The target was an SCP domain-containing protein from Alphaproteobacteria, possibly a single domain of it: MTPPQDSRPSASVEVRLLDAHNAERRRVGAPPLVWSADLEVEARVWARELMATRRFAHDPRPHGHGENLWTGWGDRVWTPEEMVEDWTRQRTDYRPGVFPNVSRTGNWTAVGHYTQLIWSGTTHVGCAIEAREGQQLLACRYSPPGNVDGRRP

The starting design was an 88-residue minibinder: RELTLEIEALPDPDELAREIVRRVKAEFPDLDLDDDELLAAFRRPVAFLPPDGIFAIRLSEEDLRPIRRGGRRSRSRRPNFRFTDLRR

This is the structural model for those sequences.
Amino acid sequence: MTPPQDSRPSASVEVRLLDAHNAERRRVGAPPLVWSADLEVEARVWARELMATRRFAHDPRPHGHGENLWTGWGDRVWTPEEMVEDWTRQRTDYRPGVFPNVSRTGNWTAVGHYTQLIWSGTTHVGCAIEAREGQQLLACRYSPPGNVDGRRP
Amino acid sequence: RELTLEIEALPDPDELAREIVRRVKAEFPDLDLDDDELLAAFRRPVAFLPPDGIFAIRLSEEDLRPIRRGGRRSRSRRPNFRFTDLRR
């Protein structure tokens, strides 16, 4: 049975984040990701570090894993789906090709969240959402990493 | 109506916050937005950004309504917006 989304029982944040990734991967013919508790722990540690130090930046030492980040501000509570949609909407500038030549405008960083999300060589993902005082922050880690020069997404 | 702004980071976060306020007001001229409330809302979030880089800031007209000038606004104090990193 496939009920309307608003009538489903609440899924965990992990399931909702994974489903959002795999919906787009299915659309483009990439294998589905599997959730990794180890990557989730890595993502949570970094998200907490960013919150504690008031930063929004990639981990300089991500243990050879890929990383996508998102943060939102205000009184609104953003859903996992809304967070991931800000990454997947980058597909409008995506051009299939050999990384980093994957952007219609020539700037791969405008599509880099999307290319990591659909990266066929990536098999595992783990994410964490941290929230405090008007801010939510999502970090996701990917293994093997995507966005590798000379490879196709 | 939803807006995406590509913003180049600046070394001075106060200057960056003022630039964001200027661009938001230019995009929503009919909203009569309160400069001081906008600046207060962006000052802390932009201080999280590194001093170099490019970021997408996304927000909508609905996200800005709590901070219009002259309304009954003391109970709702923060616009809603989100960042993604467009470059390292």
């Amino acid at each position: 049975m496939t009920p309307p989304q608003d009538s489903r029982p609440s899924a965990s944040v992990e399931v909702r984040l994974l489903d959002a990734h795999n919906a787009e991967r299915r659309r483009v013919g990439a294998p589905p990701l599997v959730w990794s508790a180890d990557l989730e722990v890595e993502a949570r540690v970094w998200a907490r570090e960013l919150m504690a130090t008031r930063r929004f930046a990639h981990d300089p030492r991500p243990h050879g894993h890929g990383e996508n980040l998102w943060t939102g501000w205000g009184d609104r509570v953003w859903t996992p789906e809304e967070m991931v949609e800000d990454w997947t909407r980058q597909r409008t500038d995506y051009r299939p090709g050999v990384f980093p030549n994957v952007s219609r405008t020539g700037n791969w960083t405008a599509v880099g969240h999307y290319t990591q999300l659909i990266w066929s060589g990536t098999t595992h993902v783990g994410c964490a959402i941290e929230a405090r005082e008007g801010q939510q922050l999502l970090a996701c880690r990917y293994s093997p990493p995507g966005n590798v020069d000379g490879r196709r997404p | 109506r939803e807006l995406t702004l590509e913003i180049e980071a600046l070394p001075d976060p106060d200057e960056l916050a003022r630039e964001i306020v200027r661009r938001v007001k230019a995009e929503f001229p009919d909203l009569d937005l309160d400069d001081d409330e906008l600046l207060a809302a962006f000052r802390r979030p932009v201080a999280f950004l590194p001093p170099d880089g490019i970021f997408a800031i996304r927000l909508s007209e609905e996200d800005l309504r709590p901070i219009r000038r002259g309304g009954r606004r003391s109970r709702s104090r923060r616009p809603n917006f989100r960042f993604t990193d467009l470059r390292r």

The site combined the target's L69–W73 strand with neighboring loops and helices. The binder's third strand paired with it, F81 and F83 forming backbone hydrogen bonds to target W73 and T71, while the binder's second helix lay against W73 and the target's R54–H58 loop. All structures and binding changes described here came from computational prediction, not experiment.

With R78Y, predicted binding suffered. The binder's loop arginine had only grazed target G74, D75, E133 and G134, whereas tyrosine rested against W73 and G74. The mutation removed a positive charge near acidic residues, which may have mattered. Two other links also disappeared: the salt bridge from binder D63 to target R76, and the backbone hydrogen bond from binder L86 to target T109.

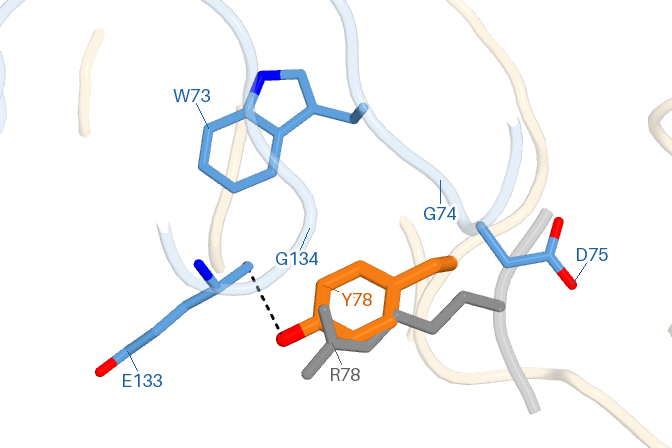
R78Y near target W73, G74 and D75, with the old side chain gray, the new one orange and target residues blue. Only one of the repeated predictions is pictured each time, with dashes for its possible hydrogen bonds; a bond that most other predictions lack is treated as absent in the text.

The computed effect of R82Y was unfavorable. From the binder's third strand, arginine had lain against target W70 and W78 and formed a salt bridge with D86, despite the like charge of nearby R89. Tyrosine still touched W70 and D86 but gave up the ion pair and the W78 contact. The links from binder D63 and L86 were again lost.

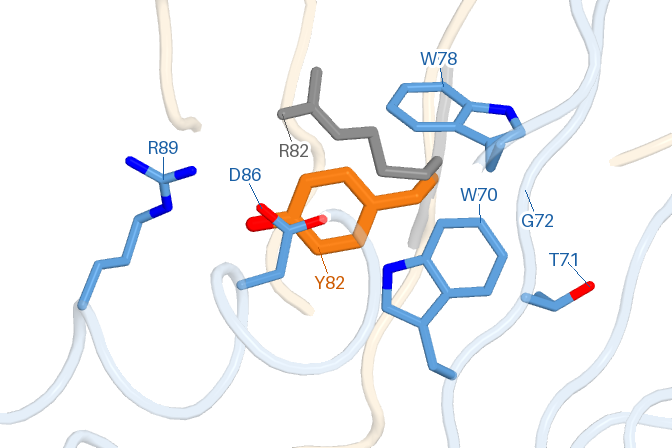
R82Y with target W70, W78, D86 and R89.

The R87P variant lost predicted strength against the best design so far, still the starting sequence. Near the binder's C terminus, arginine had scarcely reached target T109, while proline nestled against W108, T109, G112 and H113. Neighboring residues gained contacts too, but binder L86 lost its hydrogen bond to T109. Proline's constrained backbone may have repositioned the tail, and the added contacts brought no benefit.

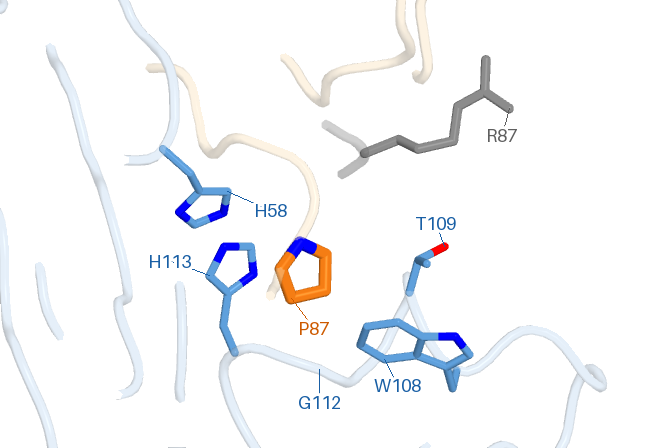
R87P with target W108, T109 and H113, the old binder overlaid on the new pose.

With N80R installed, the design was predicted to be a far inferior binder. Asparagine, in the loop preceding the binder's third strand, had hydrogen-bonded to the backbone of target D75 and R76. Arginine abandoned those bonds, lying against target W70 and W78 and pairing with D86, while bringing its charge close to R76. The links from binder D63 and L86 were also lost.

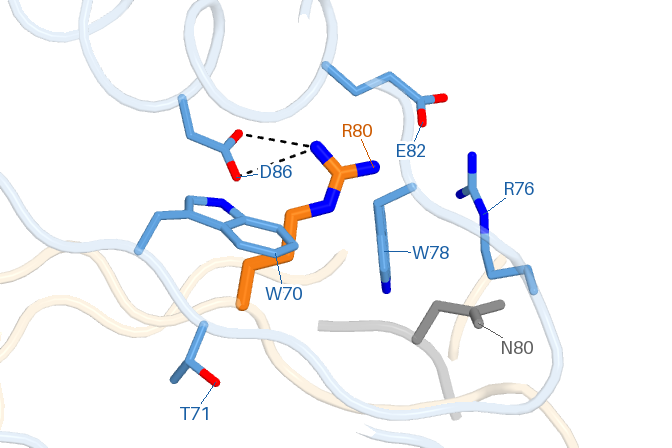
N80R with target W70, R76, W78 and D86, the old binder overlaid on the new pose.

In the case of N80W, modelled binding suffered severely. Tryptophan made neither of asparagine's hydrogen bonds and only brushed target W73, suggesting that the large ring found no useful place here. Target R76 lost its salt bridge to binder D63 and now lay near the like charge of binder R82.

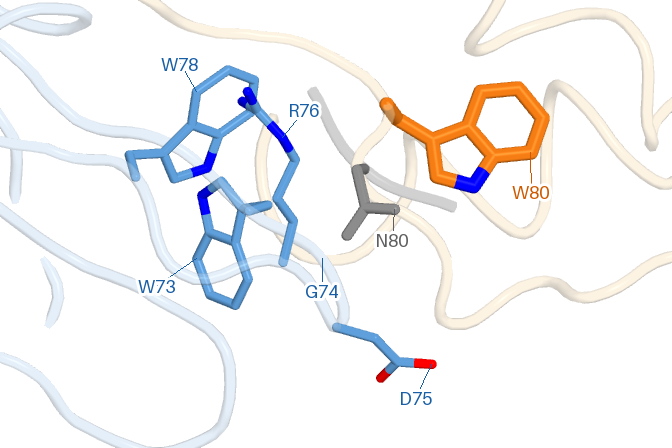
N80W with target W73, D75 and R76.

The predicted effect of P45E was strongly unfavorable. Proline, in the binder's second helix, had rested on target W73. With glutamate, the complex could not be modelled reliably, so its contacts remained unknown. A carboxylate was plausibly a poor partner for this aromatic surface.

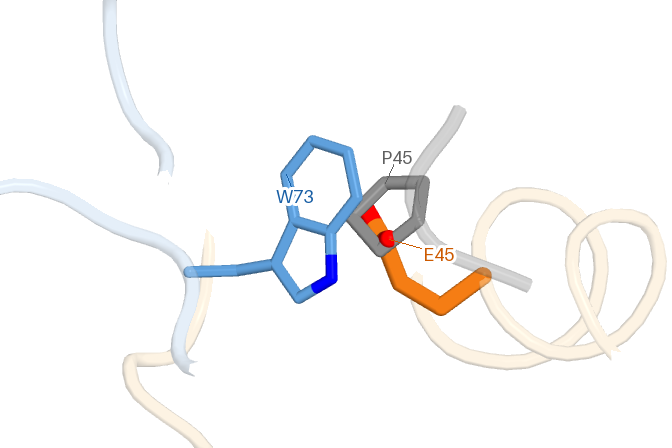
P45E beside target W73.

The interaction made by the N80D variant was computed to be weaker than that of the best design so far. Aspartate preserved the hydrogen bonds to the backbone of target D75 and R76, and also touched W78. However, binder D63 lost its salt bridge to R76. Asparagine's shape and those hydrogen bonds were apparently not enough, and the added negative charge may have disturbed the local pairing.

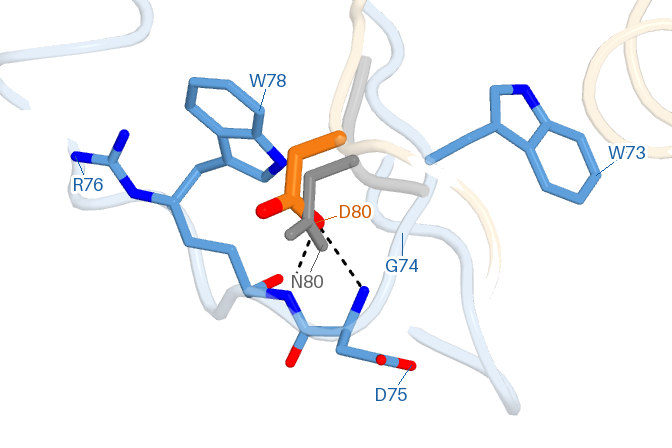
N80D with target D75, R76 and W78.

Carrying F48Q, the design was predicted to be a superior binder, and it became the best design so far. In the binder's second helix, phenylalanine had contacted target R54, R55, W73 and Q135. Glutamine kept the first three contacts and the backbone pairing with target F56, and made a hydrogen bond to Q135. An amide probably suited this largely polar setting better than a ring. Elsewhere, binder P50 gained contact with target A57, and binder R87 with H58 and W108.

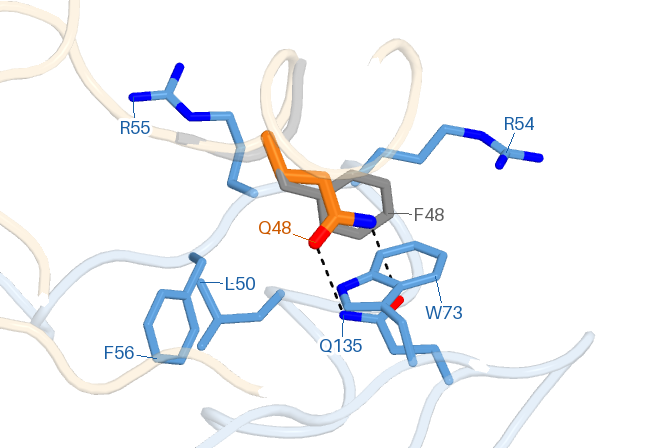
F48Q with target R54, R55, W73 and Q135.

When N80L was added to this design, predicted binding declined. Leucine fitted against target G74, D75, R76 and W78, but its hydrocarbon side chain could not replace asparagine's hydrogen bonds. The binder's tail also lost hydrogen bonds, from D85 to target H58 and H113 and from R87 to target T109.

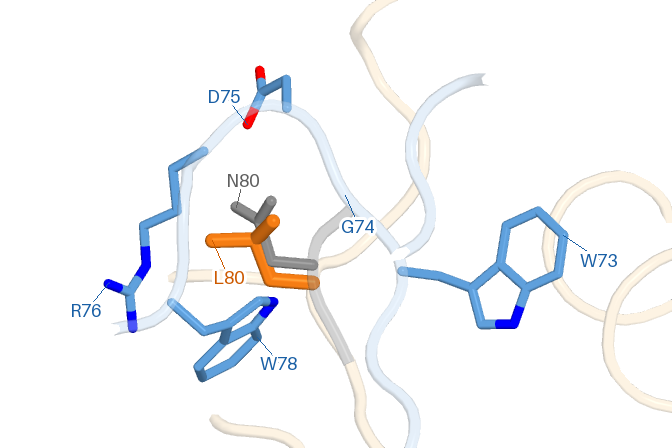
N80L with target G74, D75, R76 and W78.

L86N was roughly neutral for computed binding and was not retained. Both residues, in the binder's tail, touched target T109. Asparagine gained a backbone hydrogen bond to it while binder R87 lost one, so the exchange may simply have balanced out.

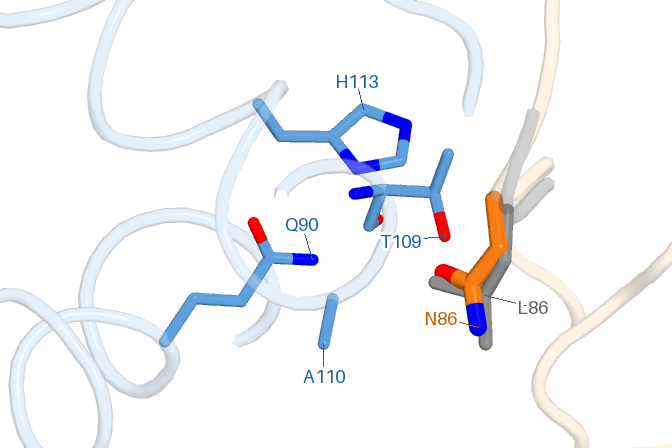
L86N with target T109, A110 and H113.

The N80V variant lost modelled strength relative to the best design so far. Short, branched valine touched only target W78 and offered no side-chain hydrogen bonds to the D75–R76 backbone. Binder D63 lost its salt bridge, and binder D85 its hydrogen bonds to both target histidines. As with leucine, nonpolar contact seemed a poor substitute for the amide.

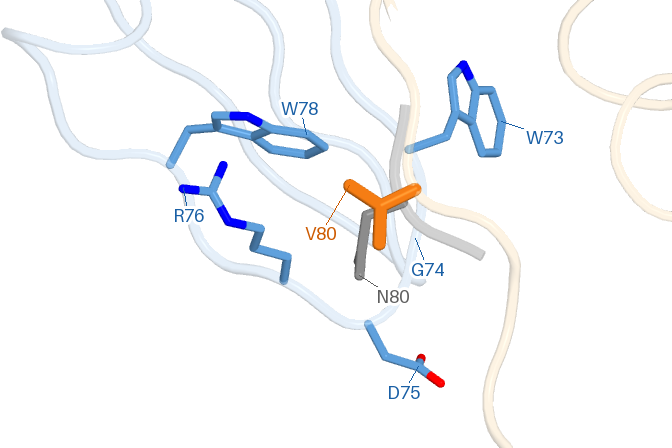
N80V with target D75, R76 and W78.

With R82K in place, the design was expected to be an inferior binder. Lysine retained the salt bridge to target D86 and the contacts with W70 and W78, and added G72. These contacts did not explain the decline, although arginine's flat guanidinium group may have suited the tryptophans better than an ammonium group.

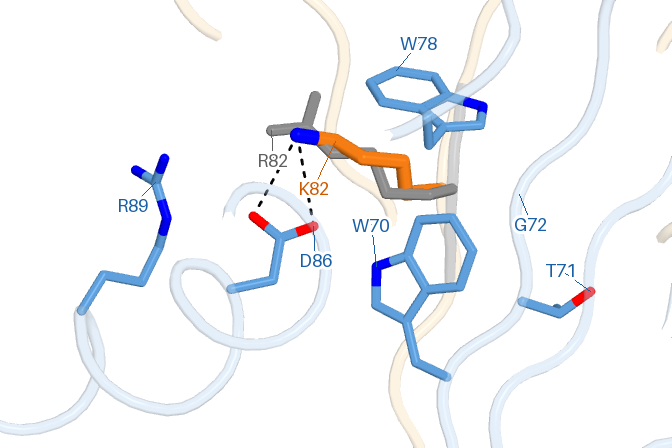
R82K with target W70, G72, W78 and D86.

As for R87K, predicted binding was essentially unaffected, and arginine stayed. It had contacted target H58 and W108 and hydrogen-bonded through its backbone to T109. Lysine instead bonded to target N68 and the backbone of E67, and lay against W108, G112 and H113. Either long, flexible cation seemed able to find partners here.

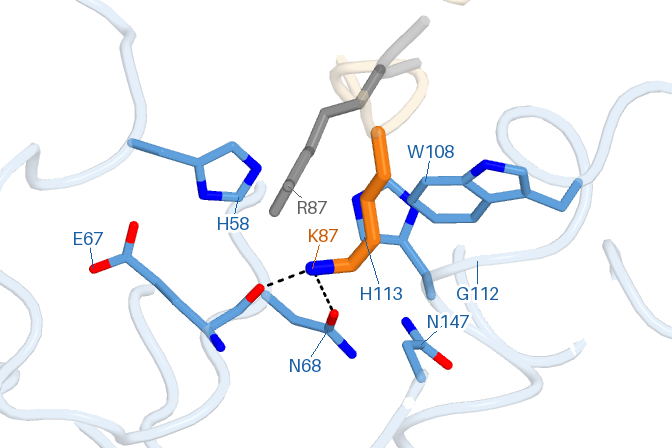
R87K with target H58, E67, N68, W108 and H113.

The computed effect of F83I was favorable, and it joined F48Q in the best design so far. Like phenylalanine, isoleucine contacted target F56 and T71 and maintained the backbone pairing with T71. Its neighbor, binder R82, shifted its packing from target D86 to G72 while keeping the salt bridge. The contacts offered little explanation, but a β-branched residue may have favored the strand conformation.

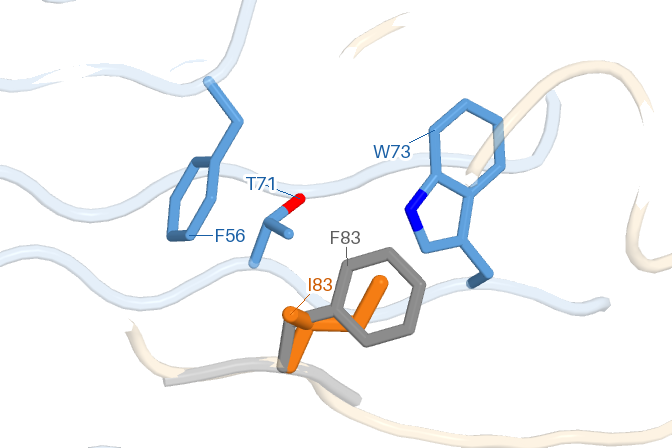
F83I with target F56, T71 and W73.

The P45A variant gained predicted strength over the best design so far and replaced it. Alanine rested on target W73 as proline had, and binder R44 no longer lay close to the like charge of target R54. Alanine also restored a backbone NH and generally favors helices. Together with P45E, this suggested a preference for a small, nonpolar helix former.

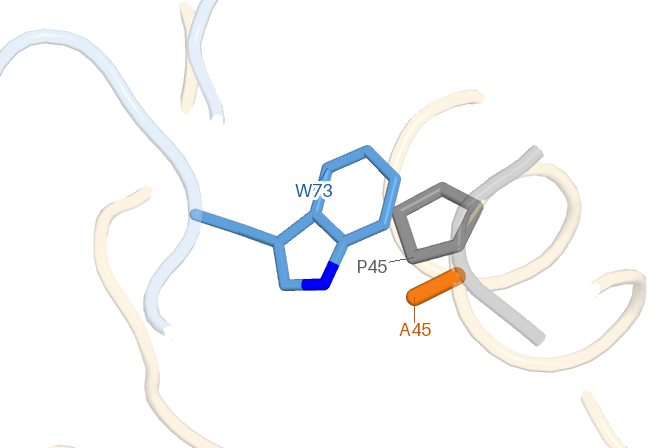
P45A beside target W73.

With R82L introduced, the design was predicted to be a poorer binder. Leucine touched target W70 and D86 but lost the salt bridge and the contacts with G72 and W78. Binder R58 paired with target D86 instead, apparently without compensating. Taken with tyrosine and lysine, the result suggested that position 82 needed both arginine's charge and its shape.

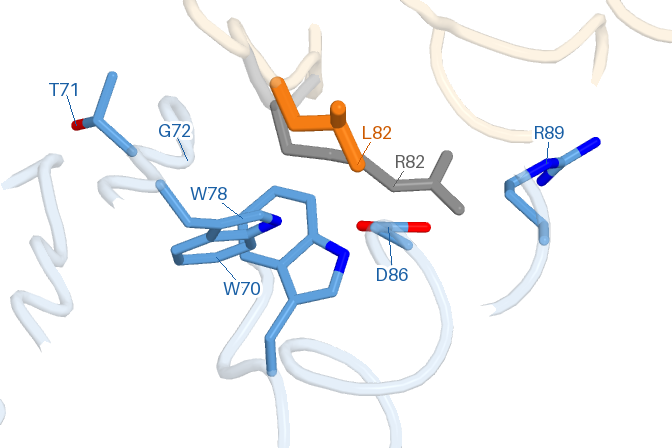
R82L with target W70, G72, W78 and D86.

The best design overall combined P45A, F48Q and F83I. Its interface was modelled with confidence, and its predicted binding was far better than that of the starting design: RELTLEIEALPDPDELAREIVRRVKAEFPDLDLDDDELLAAFRRAVAQLPPDGIFAIRLSEEDLRPIRRGGRRSRSRRPNFRITDLRR

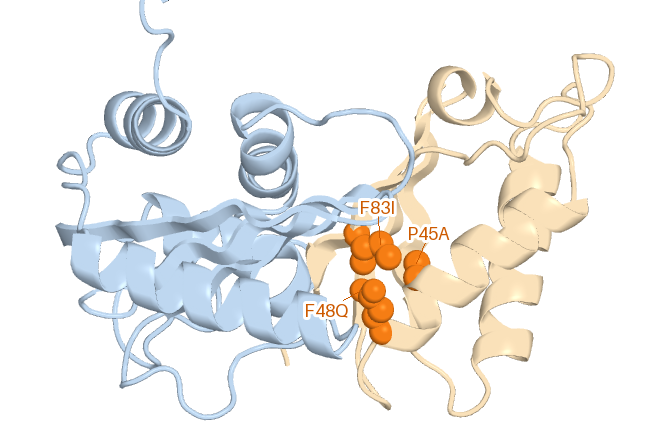
The final complex, with the target pale blue, the binder pale orange and the side chains that differ from the start shown as orange spheres.

For this target, the predictions favored a binder strand paired with target T71 and W73, carrying phenylalanine at binder position 81 and a branched hydrophobic residue at 83 against target F56. On the adjoining binder helix, they favored small, nonpolar alanine at 45 against target W73, and glutamine at 48 to hydrogen-bond with target Q135.

The predictions also favored keeping binder N80 for the backbone of target D75 and R76, and binder R82 for target W70, W78 and D86. Binder R78 and D63 supplied complementary charges to target D75 and R76. The tail was more tolerant, accepting asparagine at 86 or lysine at 87. The changes to avoid, on this computed evidence, were glutamate at 45, tyrosine at 78, proline at 87 and every replacement tried at 80 or 82, especially the bulky arginine and tryptophan at 80.